# Designing a minibinder for an Actinomycetota DUF3291 domain-containing protein

Target sequence: MTVAFEGFHLAEVNLAKARHEMNDPRMAGFVDNLDRINTLGDESPGWVWRYQDDSGAAIDTQVFDDPLMFINLTVWESMEDLRAFTVEGEHVGFLRRRLEWFDRIPALPMLTMWWIRAGTPPTLDDVVERVHHLRDHGPTPYAFTFKDHFPPEG

Starting binder: DEDEFEELLDELIEEVADLAEKLNESGKLTEEDIKTLKAYEKILEKLAEEFKDEKDEEKKNKYQYVIEEILIILTILLERNEQ

Here is the predicted structure of the unmutated complex.
């Protein structure tokens, strides 16, 4: 069943620590496939928006004062749309190769979700605030996960 | 052994990908498939807990990343099948 709330969209951010700078040849497999994976998401049912820097992706973006941190910030019409994309066959197939390029970021959640009012794209400041809230409080209506999720407040 | 652990992860990823494709194509998983997913979830949760004590930070962060990614997929597959 699709979980959607009138006037709200779902923001989701995932974080990972790149093992090398994005211009390092050892990251080429990731960088060369990034446009295809982003396009897969962009064309998925319920996709609304993704964060893009001047590269067209997020490879030139720095948050949390860590140049090796990679973020993927997206917005979806419903949680089920995001679930469907997340388990899409080509996307899951790419998972194995992520071992070549990324590690877990210690002490930060890998995935954080929150509701936004439709038409108000999240900012990088929002990412920092929501990720820290999830880290410090666990899942709440302000910041949550697939396993422990909430409807929009108010 | 690191080589044996990576082989285990490869096998789990392949099986999870196969079951995701099955669910996407047919709309449901068999009772046996569900038991398999739940067994993998339990194994991976135990491994993630054991890695909290791993002293090699690079090894810990490498394998926790993959384990948590697989666990996210398993959670979604189990929730979608129940709906």
């Amino acid at each position: 069943m699709t979980v959607a709330f009138e006037g709200f969209h779902l923001a989701e951010v995932n974080l990972a620590k790149a093992r090398h700078e994005m211009n390092d040849p050892r990251m080429a497999g990731f960088v060369d496939n990034l446009d295809r994976i982003n396009t897969l998401g962009d064309e998925s049912p319920g996709w609304v928006w993704r964060y893009q820097d001047d590269s067209g992706a997020a490879i030139d973006t720095q948050v949390f004062d860590d140049p090796l941190m990679f973020i993927n910030l997206t917005v979806w019409e419903s949680m089920e749309d995001l679930r469907a994309f997340t388990v899409e066959g080509e996307h899951v197939g790419f998972l194995r190769r992520r071992l070549e390029w990324f590690d877990r970021i210690p002490a930060l959640p890998m995935l954080t979700m929150w509701w936004i009012r439709a038409g108000t794209p999240p900012t990088l400041d929002d990412v920092v605030e929501r990720v820290h809230h999830l880290r410090d409080h666990g899942p709440t209506p302000y910041a949550f996960t697939f396993k422990d999720h909430f409807p929009p407040e108010g | 052994d690191e080589d044996e652990f990576e082989e285990l992860l490869d096998e789990l990823i392949e099986e999870v990908a196969d079951l995701a494709e099955k669910l996407n194509e047919s709309g449901k998983l068999t009772e046996e498939d569900i038991k398999t997913l739940k067994a993998y979830e339990k194994i991976l949760e135990k491994l993630a807990e054991e890695f909290k004590d791993e002293k090699d930070e690079e090894k810990k962060n490498k394998y926790q990343y993959v384990i948590e990614e697989i666990l996210i997929i398993l959670t979604i597959l189990l929730e979608r099948n129940e709906q």

All structures and binding effects here are computed and would need confirming by experiment.

## Helix 3 and its neighbours

Problem: Binder E79 and R80 form salt bridges with target R83 and E80, respectively, and binder Q83 hydrogen-bonds to the backbone of target M1. Do E79D, R80D and Q83M together strengthen binding?

Solution: No, predicted binding weakens. Binder D80 pairs with target R83, but all three original links disappear, which may outweigh the new one.

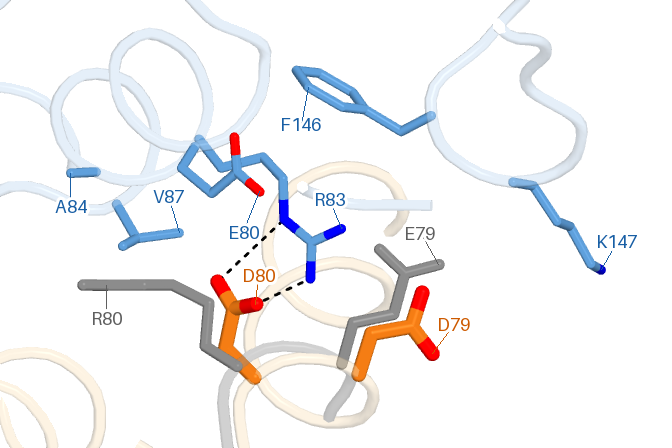
R80D and E79D near target E80 and R83, with old side chains gray, new ones orange and target residues blue. Here and below, any dashes link polar atoms that lie close in one sampled model; the description keeps to bonds found in a majority of the models.

Problem: Binder Y65 lies against target A16, R98, F102, D103, R104 and M110. How does Y65D alter the interaction?

Solution: The modelled interaction is greatly diminished. Aspartate keeps only M110 and the binder shifts, suggesting that a small, charged group cannot replace the broad ring.

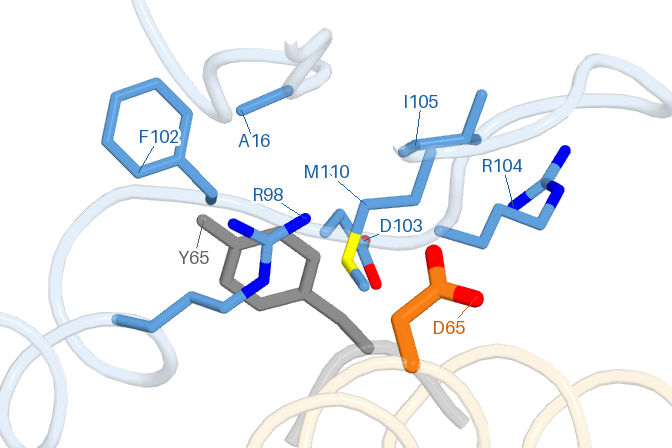
Y65D among target R98, F102, R104 and M110.

Problem: Binder D10 grazes target R96, while V66 and L77 touch target L99 and V87. Would a D10E, V66L and L77W variant bind more weakly or more strongly?

Solution: Far more weakly, by prediction. Both larger hydrophobic residues keep their partners, but binder N24 loses its hydrogen bond to the V87 backbone, perhaps because added bulk displaces the helices.

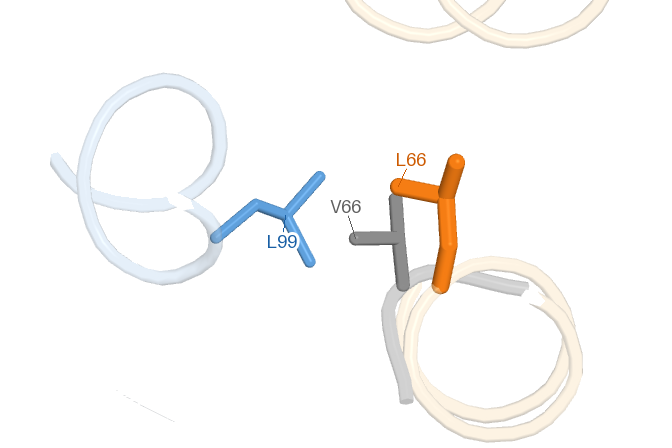
V66L beside target L99.

Problem: Binder E68 touches target M110 and forms a salt bridge with target R104. Is E68W expected to keep, gain or lose binding?

Solution: It is expected to lose a great deal. Tryptophan reaches target M110 and L111 but leaves R104, as does binder Q64. Extra hydrophobic contact apparently cannot repay the lost charge pair.

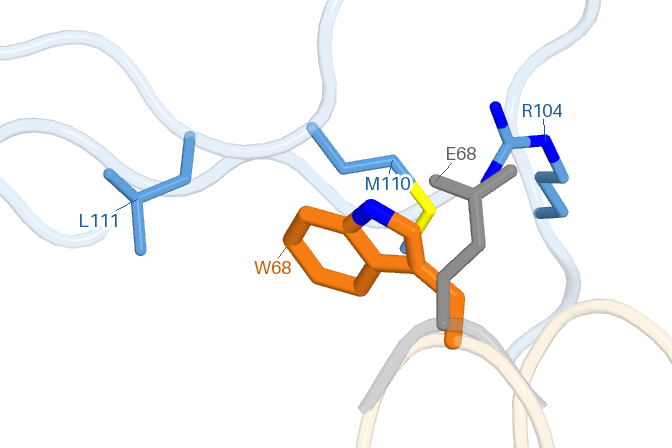
E68W with target R104, M110 and L111.

Problem: Binder K62 sits near the similarly charged target R19, and Y65 covers the target's F102 patch. Do K62E and Y65D strengthen the hold?

Solution: No, predicted binding is much weaker. E62 only brushes R19, while D65 touches target R104 and hydrogen-bonds to the target's I105 backbone. Any relief from repulsion seems small beside losing the ring.

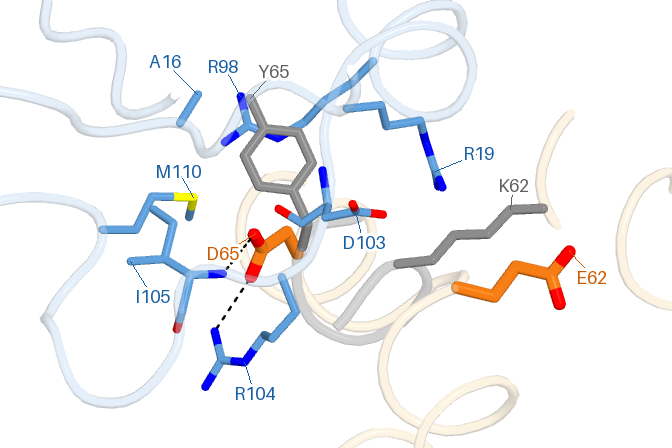
Y65D and K62E near target R19, R104 and I105.

Problem: Binder L77 rests on target V87, and binder R80 spans target E80, R83 and A84. How do L77M and R80F alter the interaction?

Solution: The computed interaction is diminished. Both new residues touch V87, but the E80 salt bridge goes and binder I73 slips off target T86 and V87, possibly through crowding.

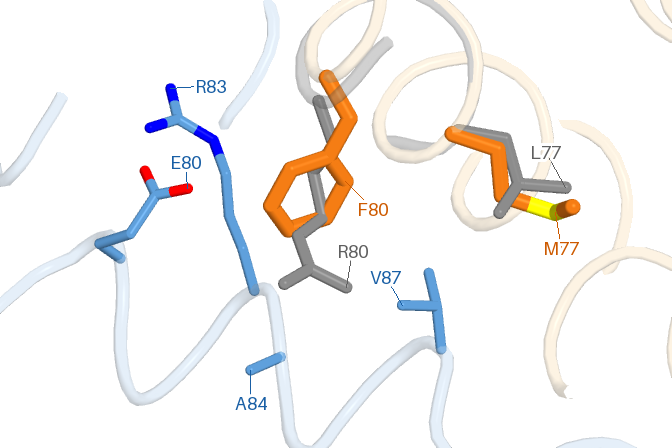
R80F and L77M near target E80, R83 and V87.

Problem: Binder I76 nestles among target R83, T86, V87 and F146. Would I76V bind more weakly or more strongly?

Solution: More strongly, by prediction, making this the best design so far. Valine keeps the same partners with one carbon fewer. Binder E79 now packs against target R83, and binder Q83 hydrogen-bonds to target E80, so the smaller residue may let the helix settle better.

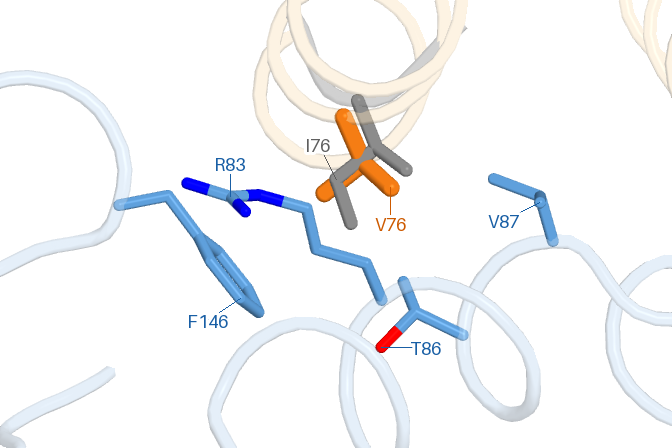
I76V among target R83, T86, V87 and F146.

Problem: With I76V carried forward, binder Y65 still covers the target's F102 patch and V66 touches target L99. Should Y65N with V66Y keep, gain or lose binding?

Solution: A large loss is predicted. Asparagine hydrogen-bonds to the F102 backbone but gives up target A16 and M110. Y66 stays on L99, so a ring next door appears to be no substitute.

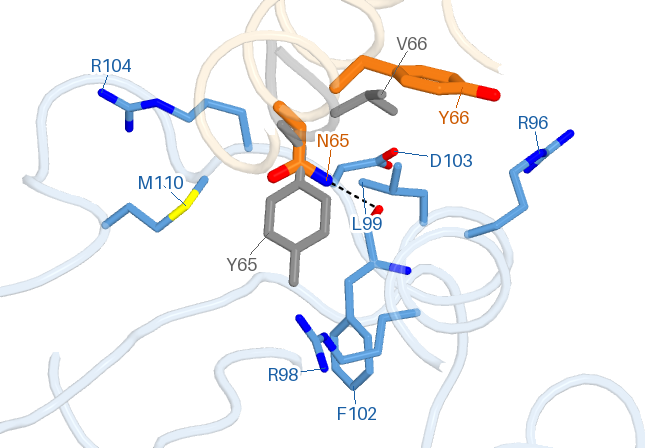
Y65N and V66Y near target L99, F102 and M110.

Problem: Binder R80 pairs with target E80 and lies along target R83 and A84. Does R80Y strengthen binding?

Solution: No, modelled binding weakens. Tyrosine touches only E80, and binder Q83 loses its hydrogen bond there. A rigid ring may fit this end of the helix poorly.

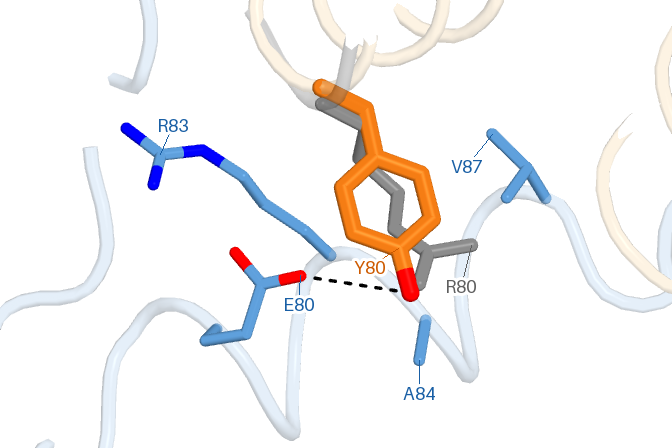
R80Y beside target E80, R83 and A84.

## Around target V87, F146 and K147

Problem: Binder A20, in helix 1, skims target V87, and E45, in helix 2, pairs with target K147. How do A20P and E45H alter the interaction?

Solution: The predicted interaction is diminished. Proline touches V87, but binder N24 loses its hydrogen bond, and K147 loses its salt bridges to binder E41 and E45. Helix distortion by proline and the missing charge could both contribute.

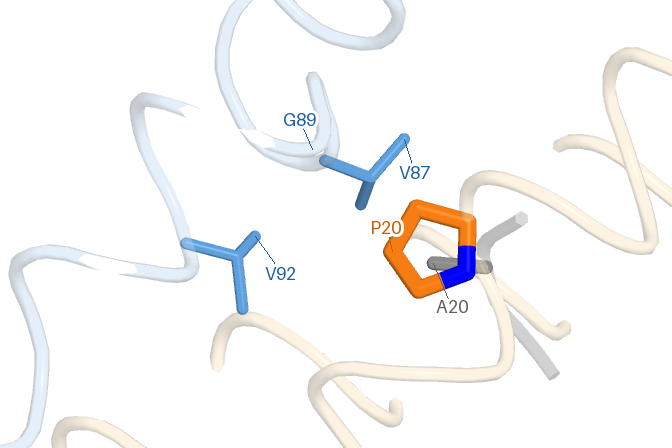
A20P near target V87, G89 and V92.

Problem: Binder I72 contacts target L111 and F146, and L77 contacts target V87. Would I72F with L77W bind more weakly or more strongly than the best design so far?

Solution: Far more weakly, by prediction. This round yields no reliable placement of the binder, so crowding by the two rings is only a guess.

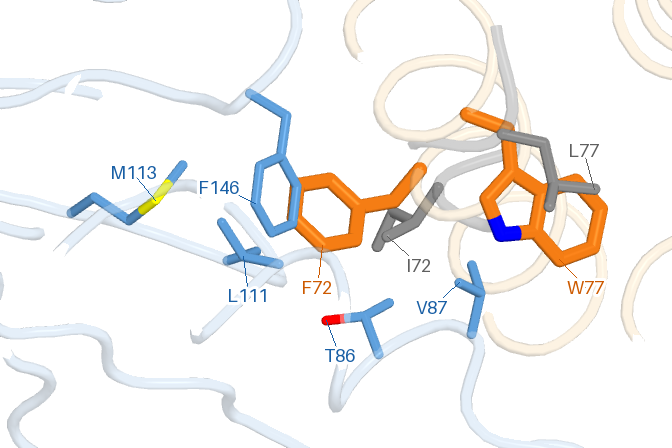
I72F and L77W, laid onto the earlier design's pose, near target V87, L111 and F146.

Problem: Binder T75 leans on target K147. Is T75R expected to keep, gain or lose binding?

Solution: It is expected to lose binding. Arginine finds no lasting partner, and binder E41 and E45 both release K147. The added positive charge may disturb that lysine's acidic surroundings.

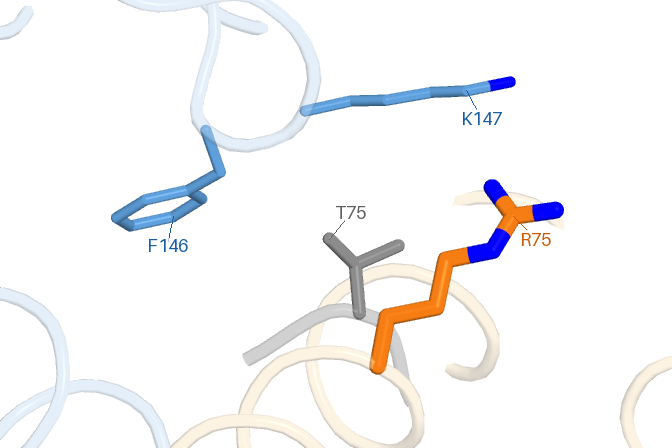
T75R beside target F146 and K147.

Problem: Binder T75 touches target K147, while binder R80 pairs with target E80. Do the conservative mutations T75S and R80K strengthen the hold?

Solution: No, computed binding falls sharply. Serine makes no stable contact, and lysine lies on target V87 instead of pairing with E80. Similar chemistry apparently does not preserve the fit.

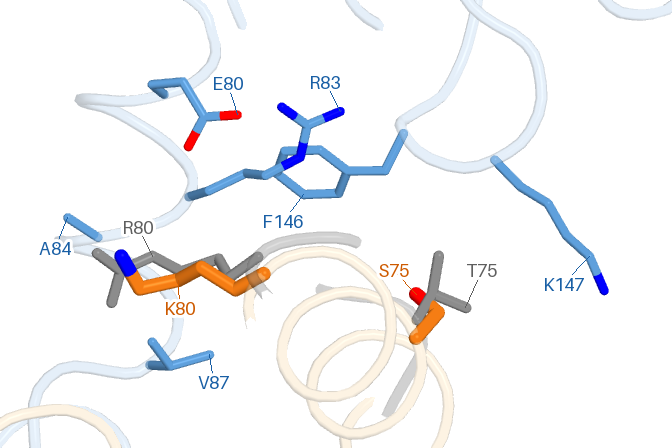
R80K and T75S near target E80, V87 and K147.

## The central patch and the rim

Problem: Binder Y65 covers the target's F102 patch, while E69 touches target L95 and M110 and pairs with target R98. How do Y65T and E69T alter the interaction?

Solution: The modelled interaction is greatly diminished. T65 only hydrogen-bonds to the target's R104 backbone, which binder N61 releases, and T69 keeps only L95. Both threonines seem too short to cover this surface.

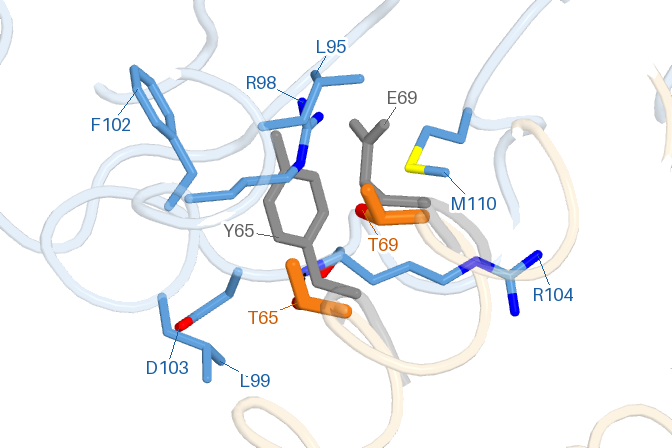
Y65T and E69T near target L95, R98 and R104.

Problem: Binder E2 and E14, in helix 1, have no regular partners, while E79 forms a salt bridge with target R83. Would E2I, E14D and E79Q make binding weaker or stronger?

Solution: Stronger, by prediction, and all three are carried forward. I2 stays unengaged, D14 pairs with target R96, and Q79 hydrogen-bonds to both R83 and the target's F146 backbone. An amide can donate as well as accept hydrogen bonds, which may help, though no mutation is tested alone.

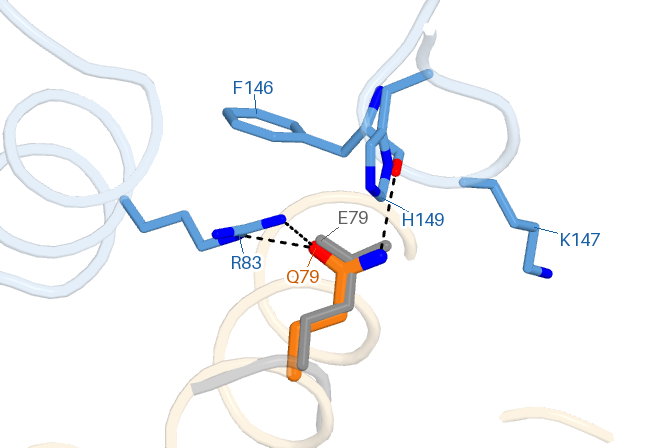
E79Q with target R83 and F146.

Problem: In this updated binder, K62 touches target R19, Y65 covers the target's F102 patch, and R80 pairs with target E80. Should K62I, Y65I and R80Y keep, gain or lose binding?

Solution: A large loss is predicted. I62 moves to target L99, I65 abandons target A16, L99, F102 and M110, and Y80 hardly reaches E80. Hydrophobicity alone seems insufficient at position 65, although R80Y may share the cost.

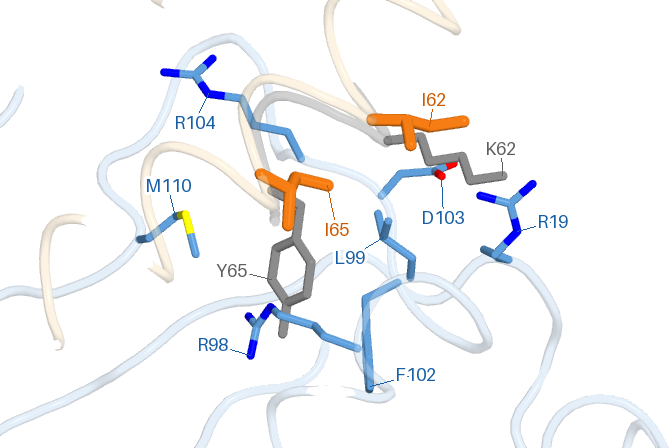
Y65I and K62I near target R19, L99 and F102.

Problem: Binder Y65 and E69 both engage target R98, by packing and a salt bridge respectively. Do Y65R and E69Q strengthen binding?

Solution: No, predicted binding is far weaker. Arginine keeps most of tyrosine's partners, but both new residues lose R98, and binder N61 loses its backbone hydrogen bond. A more positive surface probably suits target R98 and R104 poorly.

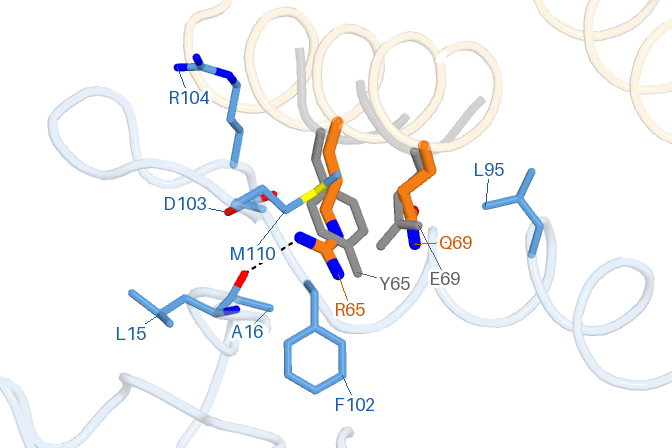
Y65R and E69Q near target L95, F102, R104 and M110.

Problem: Binder E41 pairs with target K147, and binder R80 pairs with target E80 while touching target R83 and A84. How do E41M and R80V alter the interaction?

Solution: The computed interaction is enhanced, and both mutations stay. M41 has no consistent partner, V80 rests on target R83, and binder Q83 switches its hydrogen bond from target E80 to R83. Compact valine may fit well, but the contacts do not fully explain a gain despite the lost salt bridges.

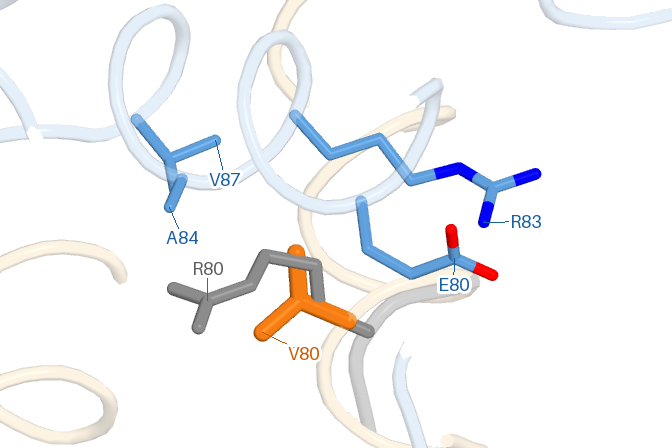
R80V beside target E80, R83 and A84.

## The whole interface

The overall best design carries E2I, E14D, E41M, I76V, E79Q and R80V, and is predicted to bind far better than the start.

Final binder: DIDEFEELLDELIDEVADLAEKLNESGKLTEEDIKTLKAYMKILEKLAEEFKDEKDEEKKNKYQYVIEEILIILTVLLQVNEQ

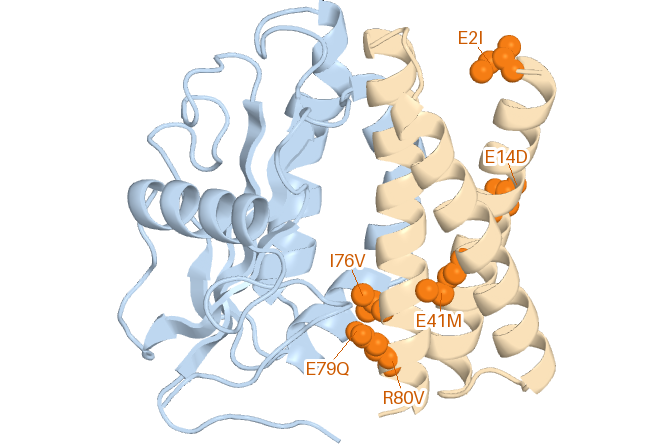
The final complex, with the target pale blue, the binder pale orange and changed side chains as orange spheres.

The predictions favor a binder whose helix 3 carries the interface, with Y65 across the target's F102 and M110 patch. Every variant replacing that tyrosine fares much worse, though only Y65D is tested alone. They also favor acidic residues facing the target's positive charges: binder E68 with R104, E69 with R98, E45 with K147 and D14 with R96. Beside K147, binder T75 is preferred to arginine.

Toward target R83, V87 and F146, the predictions favor modest aliphatic residues, namely binder I72, V76, L77 and V80, alongside the hydrogen-bonding Q79. Only V76 shows its benefit in isolation. They disfavor aromatic bulk at binder positions 68 and 80 and, judging from combined mutations, at 66, 72 and 77.